A minibinder against the UPF0125 protein CEK71_16940

The surface covered by this binder consisted mostly of β-strands and their adjoining loops, with hydrophobic side chains lying beside charged ones. It belonged to CEK71_16940, a UPF0125 protein from Pseudomonadota. All structures and effects described here were predicted, and none was measured.

Target sequence: MSEPLHIEVGYATPDRQFLITVELPAPATAAAAVHASGITQQCPELAEASLNVGIFGRMVSLTQPLKDGDRVEIYRPLYHDPKEARRQRAAK

Starting binder, 68 residues: SFRDRVLRRLRRLVRRLARRRLPVSIEDVSDGGLGVFVTVRTPSGRRIFFQFPPDGDVDELEAAIRRQ

Modelled complex:
Amino acid sequence: MSEPLHIEVGYATPDRQFLITVELPAPATAAAAVHASGITQQCPELAEASLNVGIFGRMVSLTQPLKDGDRVEIYRPLYHDPKEARRQRAAK
Amino acid sequence: SFRDRVLRRLRRLVRRLARRRLPVSIEDVSDGGLGVFVTVRTPSGRRIFFQFPPDGDVDELEAAIRRQ
Repeated sequence: MSEPLHIEVGYATPDRQFLITVELPAPATAAAAVHASGITQQCPELAEASLNVGIFGRMVSLTQPLKDGDRVEIYRPLYHDPKEARRQRAAK
Repeated sequence: SFRDRVLRRLRRLVRRLARRRLPVSIEDVSDGGLGVFVTVRTPSGRRIFFQFPPDGDVDELEAAIRRQ
């Protein structure tokens, strides 16, 4: 009855683009997928910030239950903060 | 809108790359309101996951495609 969920975790930086597949026992959350992917160890900026994630473009909480085939998309911390992004553009 | 500008820039990039014998296809576009994610597929079958920056620039995506 409990087959694993096949989840993708996506994150992109200017230099590296990640699309990592993980298998998780059901039930699983978006947080569990992010942890299992190891992405925060490869991208330290994600370990030191509140993460915003989506599933196929819909923002969800990290407690969101996953379905088989879901893709958890991690927003870059800078890109999802419009005030911070505007400040950087204006700081020329 | 930002999404429309990004999609136009993305389509223009795809057409340009095809003319230069590097055709990619747009597999998926996701827009949840805080940003636009795209997945493109290269001729070798590799998938590139990308988040557009706030200014909608596609240079980073093009660089990623050319590295493949």

Each design was made from the parent sequence, meaning the best one so far, and compared with it. Mutated residues always belong to the binder.

The first design was Gly32→Thr + Phe37→Val + Phe52→Leu. Phe37, in strand 2, had rested against target Glu73, Ile74 and Tyr75. Gly32, in strand 1, had grazed target Gly57, Met59 and Tyr75, and the loop residue Phe52 had grazed target Tyr79. The design underperformed in silico. No reliable complex emerged, and the loss could not be assigned to one mutation.

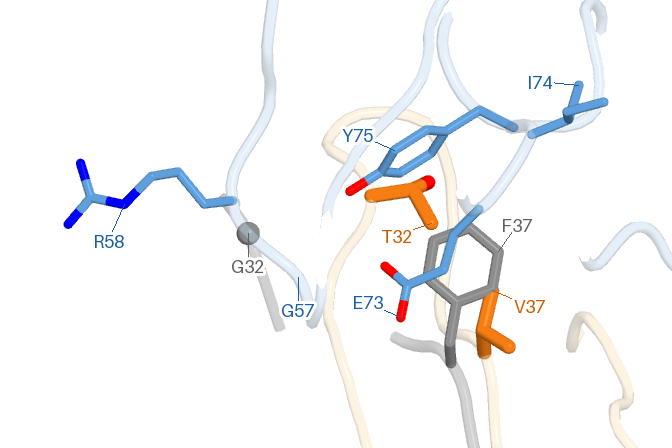
Phe37→Val + Gly32→Thr on the parent's pose, with old side chains gray, new ones orange, and target residues including Gly57 and Tyr75 blue. Dashes in these pictures mark polar contacts in a single prediction; the text goes by what most predictions agree on, which may be fewer bonds.

Ser30→Arg + Phe50→Val + Gln51→Trp altered strands 1 and 3. Ser30 had hydrogen-bonded to target Glu73, and Phe50 had brushed target Ala12. Gln51 had lain against target Tyr75, Arg76 and Tyr79, hydrogen-bonding to the Arg76 backbone. The predicted effect was strongly negative. The binder's placement became uncertain, possibly through loss of those hydrogen bonds.

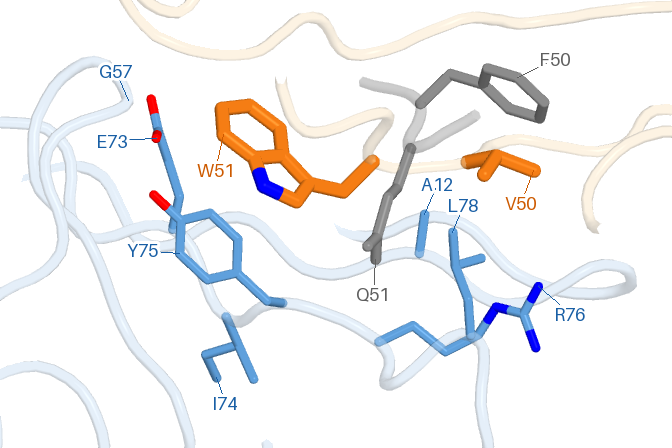
Gln51→Trp + Phe50→Val near target Ala12, Tyr75 and Arg76.

Phe37→Asn + Arg47→Tyr + Pro53→Leu replaced the strand 2 ring, a loop proline touching target Tyr79, and a strand 3 arginine that paired with target Glu8 and touched target Leu19. The combination was predicted to diminish binding. Losing the ring or the salt bridge may have mattered, but no dependable structure showed which.

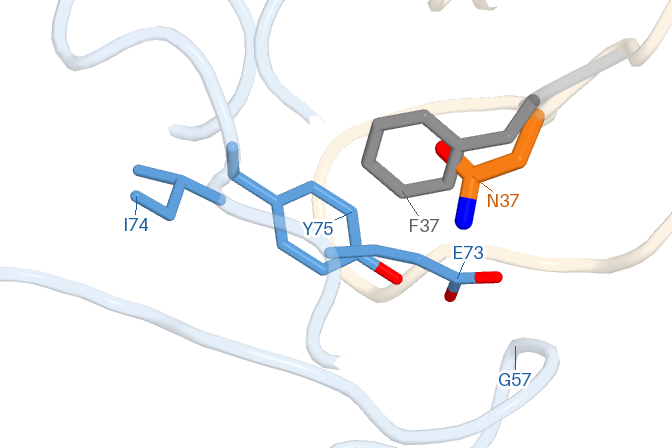
Phe37→Asn on the parent's pose, beside target Glu73, Ile74 and Tyr75.

Gly33→Pro changed a loop residue with no steady target contact. Predicted binding was essentially unchanged, and the mutation was not kept. The proline met target Met59 while binder Pro54 left target Tyr79, perhaps an even trade.

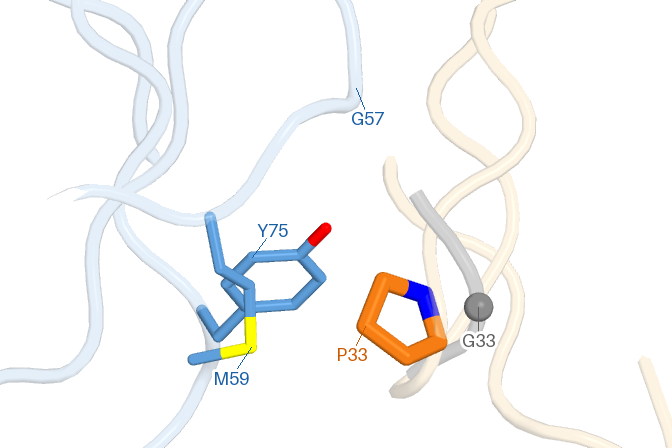
Gly33→Pro near target Gly57, Met59 and Tyr75.

Gly32→Thr + Phe37→Val revisited the residues facing target Gly57 and Tyr75, leaving binder Phe52 intact. This pair underperformed in silico and gave no clear binding geometry. The first design's setback therefore had not required its leucine.

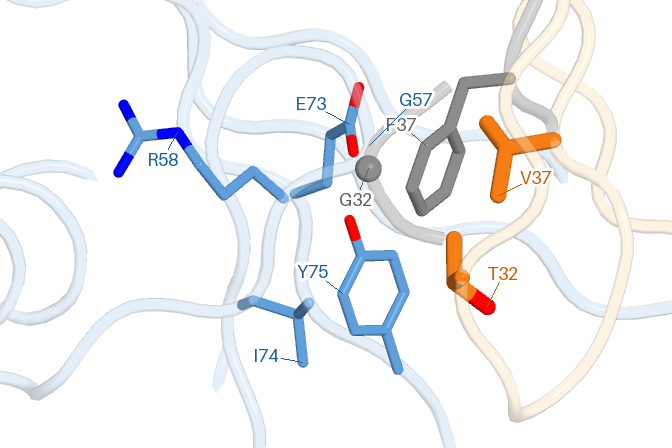
Phe37→Val + Gly32→Thr near target Gly57, Glu73 and Tyr75.

Gly32→Asp + Gln51→Pro replaced the glycine near target Gly57 and the glutamine bonded to target Arg76. It was predicted to diminish binding sharply, leaving the complex ill-defined. Proline lacks a side-chain amide and tends to disrupt strands, although the added charge could also have contributed.

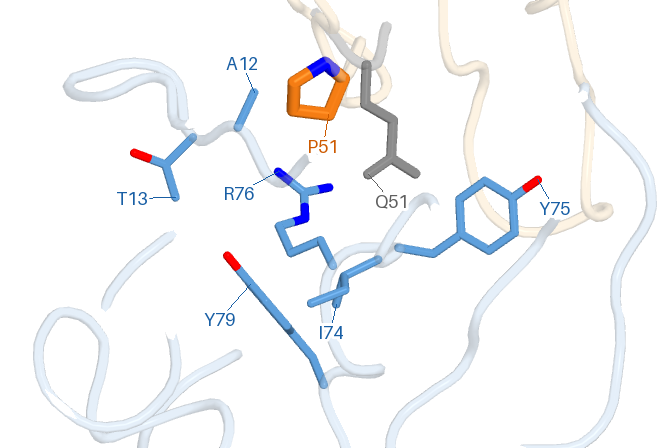
Gln51→Pro near target Tyr75, Arg76 and Tyr79.

Phe37→Val alone removed the ring lying across target Glu73, Ile74 and Tyr75. The predicted effect was negative, with no settled placement. Valine was probably too short to cover this patch, which could have accounted for the losses in the earlier designs containing it.

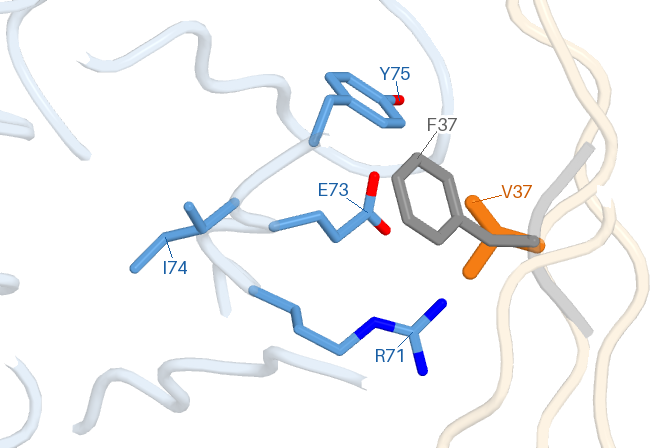
Phe37→Val near target Glu73, Ile74 and Tyr75.

In Asp31→Asn + Phe50→Tyr + Glu60→Lys, the first two residues had skimmed target Gly57 and Ala12, respectively, while Glu60 in helix 2 had leaned on target Pro14. The design underperformed badly in silico. Without a trustworthy complex, the charge reversal could not be separated from the subtler changes.

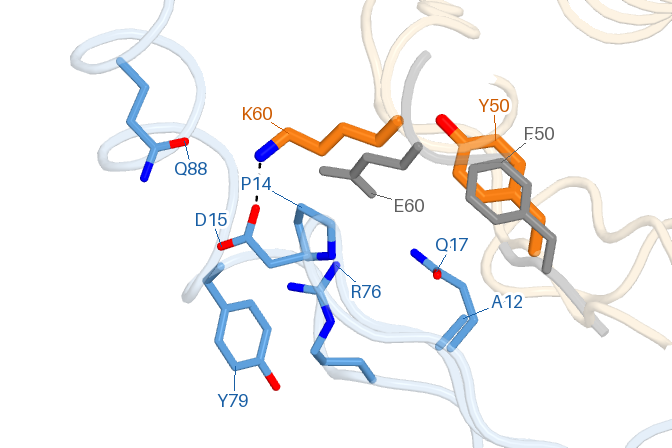
Glu60→Lys + Phe50→Tyr near target Ala12, Pro14 and Gln17.

Arg47→Glu + Phe52→Val reversed the charge paired with target Glu8 and shortened the residue near target Tyr79. Together they were predicted to diminish binding. The geometry was uncertain, but repulsion from target Glu8 was a plausible cause.

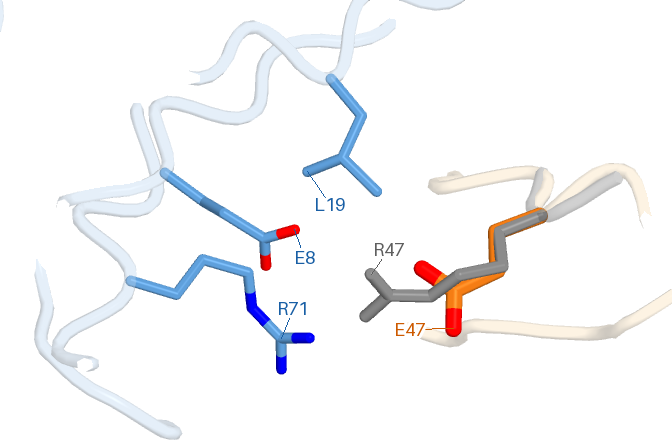
Arg47→Glu on the parent's pose, beside target Glu8, Leu19 and Arg71.

Phe52→Leu alone exchanged the ring grazing target Tyr79 for a smaller aliphatic group. It was predicted to boost binding greatly, and this design became the parent sequence. Leu52 itself had no steady target contact. Elsewhere, binder Phe2, Arg5 and Asp31 engaged target Arg89 through packing, a hydrogen bond to its backbone and a salt bridge, respectively. Binder Pro53, Ala64 and Arg67 lost contacts with target Tyr79, Gln17 and Asp15. The benefit thus seemed indirect, perhaps a change in how the binder sat, and it had not been enough to rescue the first design.

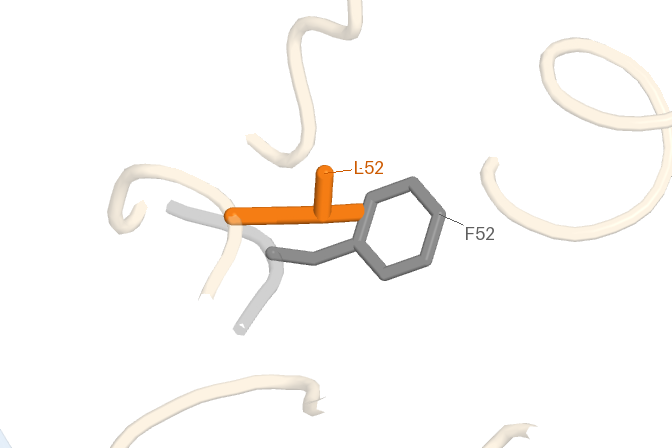
Phe52→Leu, with no target residue close enough to draw.

Asp28→Gln + Ser30→Asp moved a negative charge along strand 1. Asp28 had formed a salt bridge with target Arg71, while Ser30 now only skimmed target Phe56, Gly57 and Glu73. The design outperformed its parent in silico, and both mutations were carried forward. Gln28 made only glancing contacts, whereas Asp30 settled against target Phe56 and Glu73. Closer packing may have helped, but the contacts explained the gain poorly, since a salt bridge was lost and like charges came together.

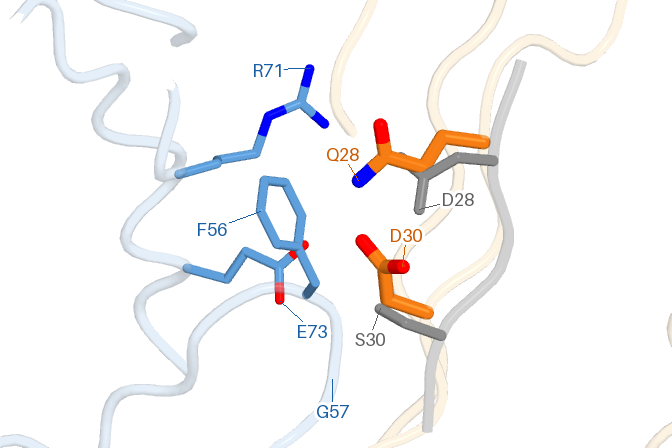
Ser30→Asp + Asp28→Gln near target Phe56, Arg71 and Glu73.

Phe49→Pro + Gln51→Asn + Glu60→Asp replaced a strand 3 ring that had covered target Gly10, Tyr11, Leu19, Arg71 and Glu73, and shortened the side chains reaching target Arg76 and Pro14. The predicted effect was strongly negative, and no convincing complex formed. Proline may have both emptied the ring's site and distorted the strand, though its share was not isolated.

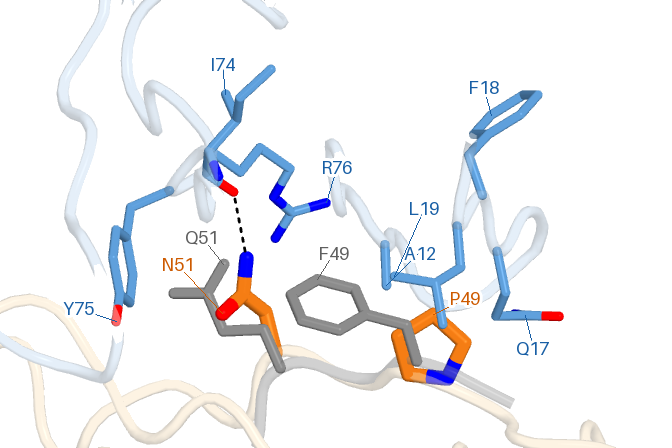
Phe49→Pro + Gln51→Asn near target Leu19, Tyr75 and Arg76.

Phe49→Leu put a smaller hydrophobic group on that same patch around target Gly10. It underperformed in silico. Leucine kept the ring's other partners but lost target Tyr11. Binder Asp30 traded packing against target Glu73 for a salt bridge with target Arg71, and binder Phe50 reached target Ala12 and Thr13. These adjustments apparently could not replace the broad aromatic face.

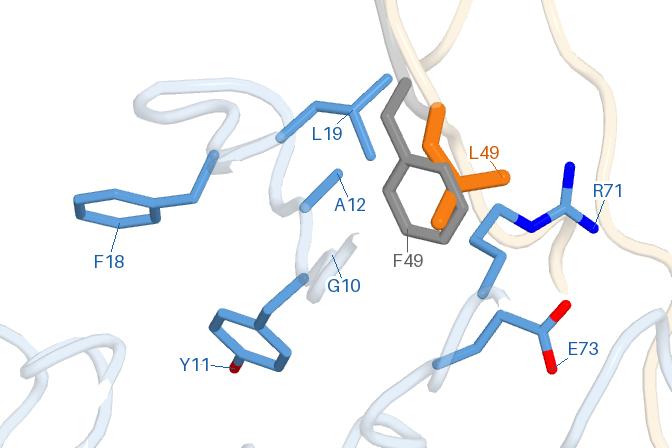
Phe49→Leu near target Gly10, Tyr11 and Leu19.

Arg47→Trp + Phe50→Ile + Glu60→Trp changed the partner of target Glu8, a ring now lying against target Pro14 and Gln17, and the glutamate beside that proline. The design was predicted to diminish binding severely and could not be placed with confidence. The lost ion pair and the bulky indoles were both possible causes.

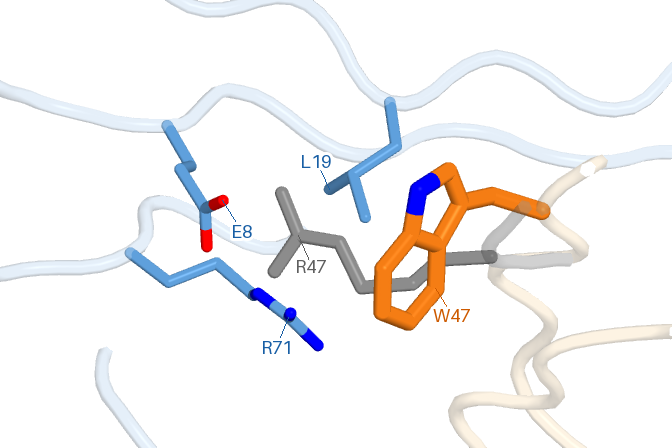
Arg47→Trp on the parent's pose, beside target Glu8, Leu19 and Arg71.

Phe37→Tyr added a hydroxyl to the ring over target Glu73, Ile74 and Tyr75. The predicted effect was large and negative. No reliable structure resulted, but the site may have lacked room or a hydrogen-bond partner for the hydroxyl.

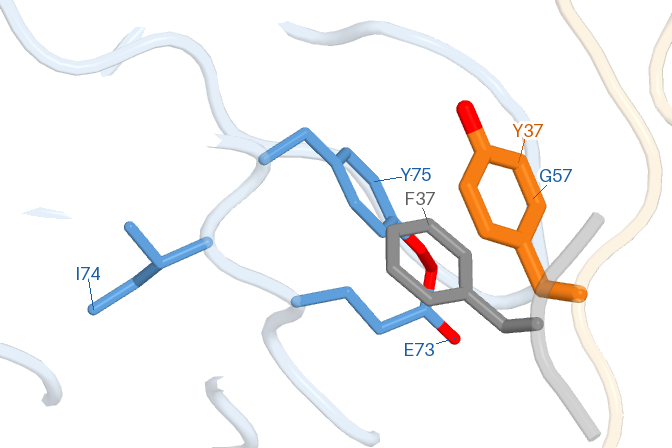
Phe37→Tyr near target Gly57, Glu73 and Tyr75.

Gly32→Thr + Phe37→Val was applied to the current parent sequence, in which the ring held its original contacts and Gly32 shared a backbone hydrogen bond with target Gly57. The pair underperformed heavily in silico, again without a defined complex. Besides the loss of the ring, a branched threonine may have crowded the close approach of the backbones.

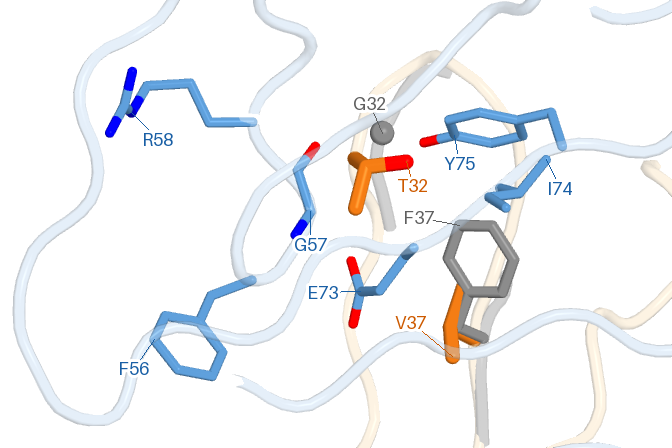
Phe37→Val + Gly32→Thr on the parent's pose, beside target Gly57, Glu73 and Tyr75.

Phe37→Glu substituted a carboxylate for the ring touching target Glu73, Ile74 and Tyr75. It was predicted to diminish binding greatly. The arrangement was unresolved, but an acid here would probably sacrifice hydrophobic contact and repel target Glu73.

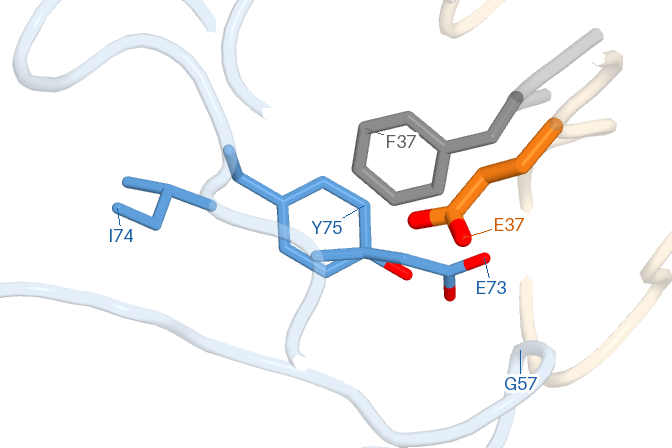
Phe37→Glu on the parent's pose, beside target Glu73, Ile74 and Tyr75.

Gln51→Val replaced the side chain that lay on target Tyr75 and bonded to the backbone of target Arg76. In silico it underperformed by a wide margin, with no credible docked structure. Valine suits strands, so the loss more likely reflected its short reach and missing amide.

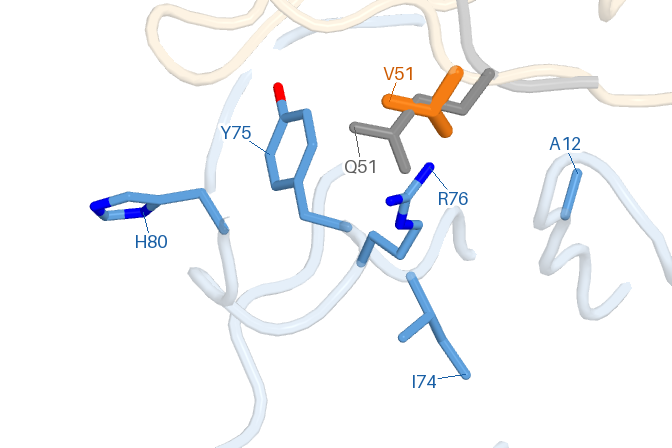
Gln51→Val near target Ile74, Tyr75 and Arg76.

In Arg21→Gly + Asp31→Ala + Gly33→Pro, the loop arginine had lacked steady target contact, Asp31 had formed a salt bridge with target Arg89, and Gly33 had grazed that same residue. The predicted effect was positive, and all three mutations were kept. Pro33 rested on target Met59 and Ala31 brushed target Gly57, while binder Phe2, Leu34 and Pro54 lost contacts with target Arg89, Pro82 and Gln88. Proline may have added packing and stiffened the loop, but it had been neutral alone in the starting binder and could not be given the credit.

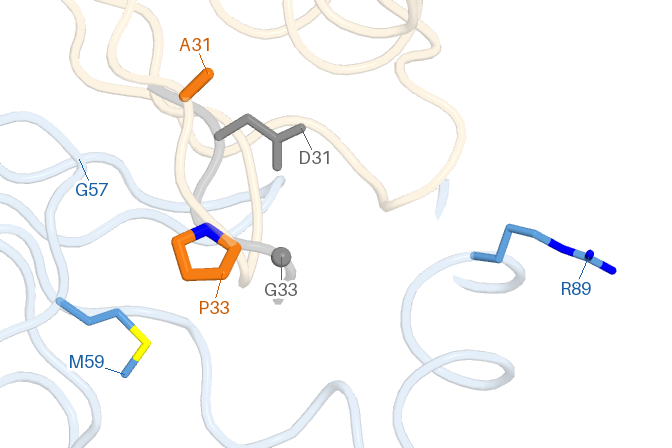
Gly33→Pro + Asp31→Ala near target Gly57, Met59 and Arg89.

This design was the best overall and far outperformed the starting binder in silico, with a confidently predicted interface. It carried Arg21→Gly + Asp28→Gln + Ser30→Asp + Asp31→Ala + Gly33→Pro + Phe52→Leu.

Final sequence: SFRDRVLRRLRRLVRRLARRGLPVSIEQVDAGPLGVFVTVRTPSGRRIFFQLPPDGDVDELEAAIRRQ

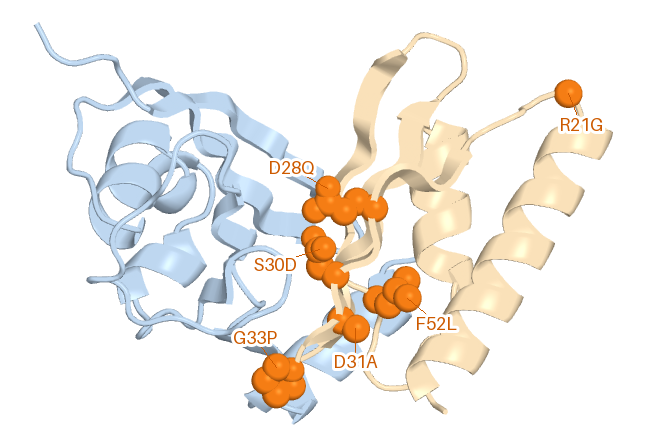
The final complex, with the target pale blue, the binder pale orange and side chains differing from the start as orange spheres.

The predictions favored a binder that kept phenylalanine at 37 over target Glu73 to Tyr75, phenylalanine at 49 over target Gly10, Tyr11 and Leu19, and glutamine at 51 to reach the backbone of target Arg76. They disfavored smaller, hydroxylated or acidic side chains at 37, leucine at 49 and valine at 51. Mixed designs also suggested, less firmly, keeping binder Gly32, Phe50 and Glu60, preserving the Arg47 salt bridge to target Glu8, and avoiding proline in strand 3. The predicted gains came from around this core: leucine at 52, glutamine at 28 with aspartate at 30, and the combination of glycine at 21, alanine at 31 and proline at 33.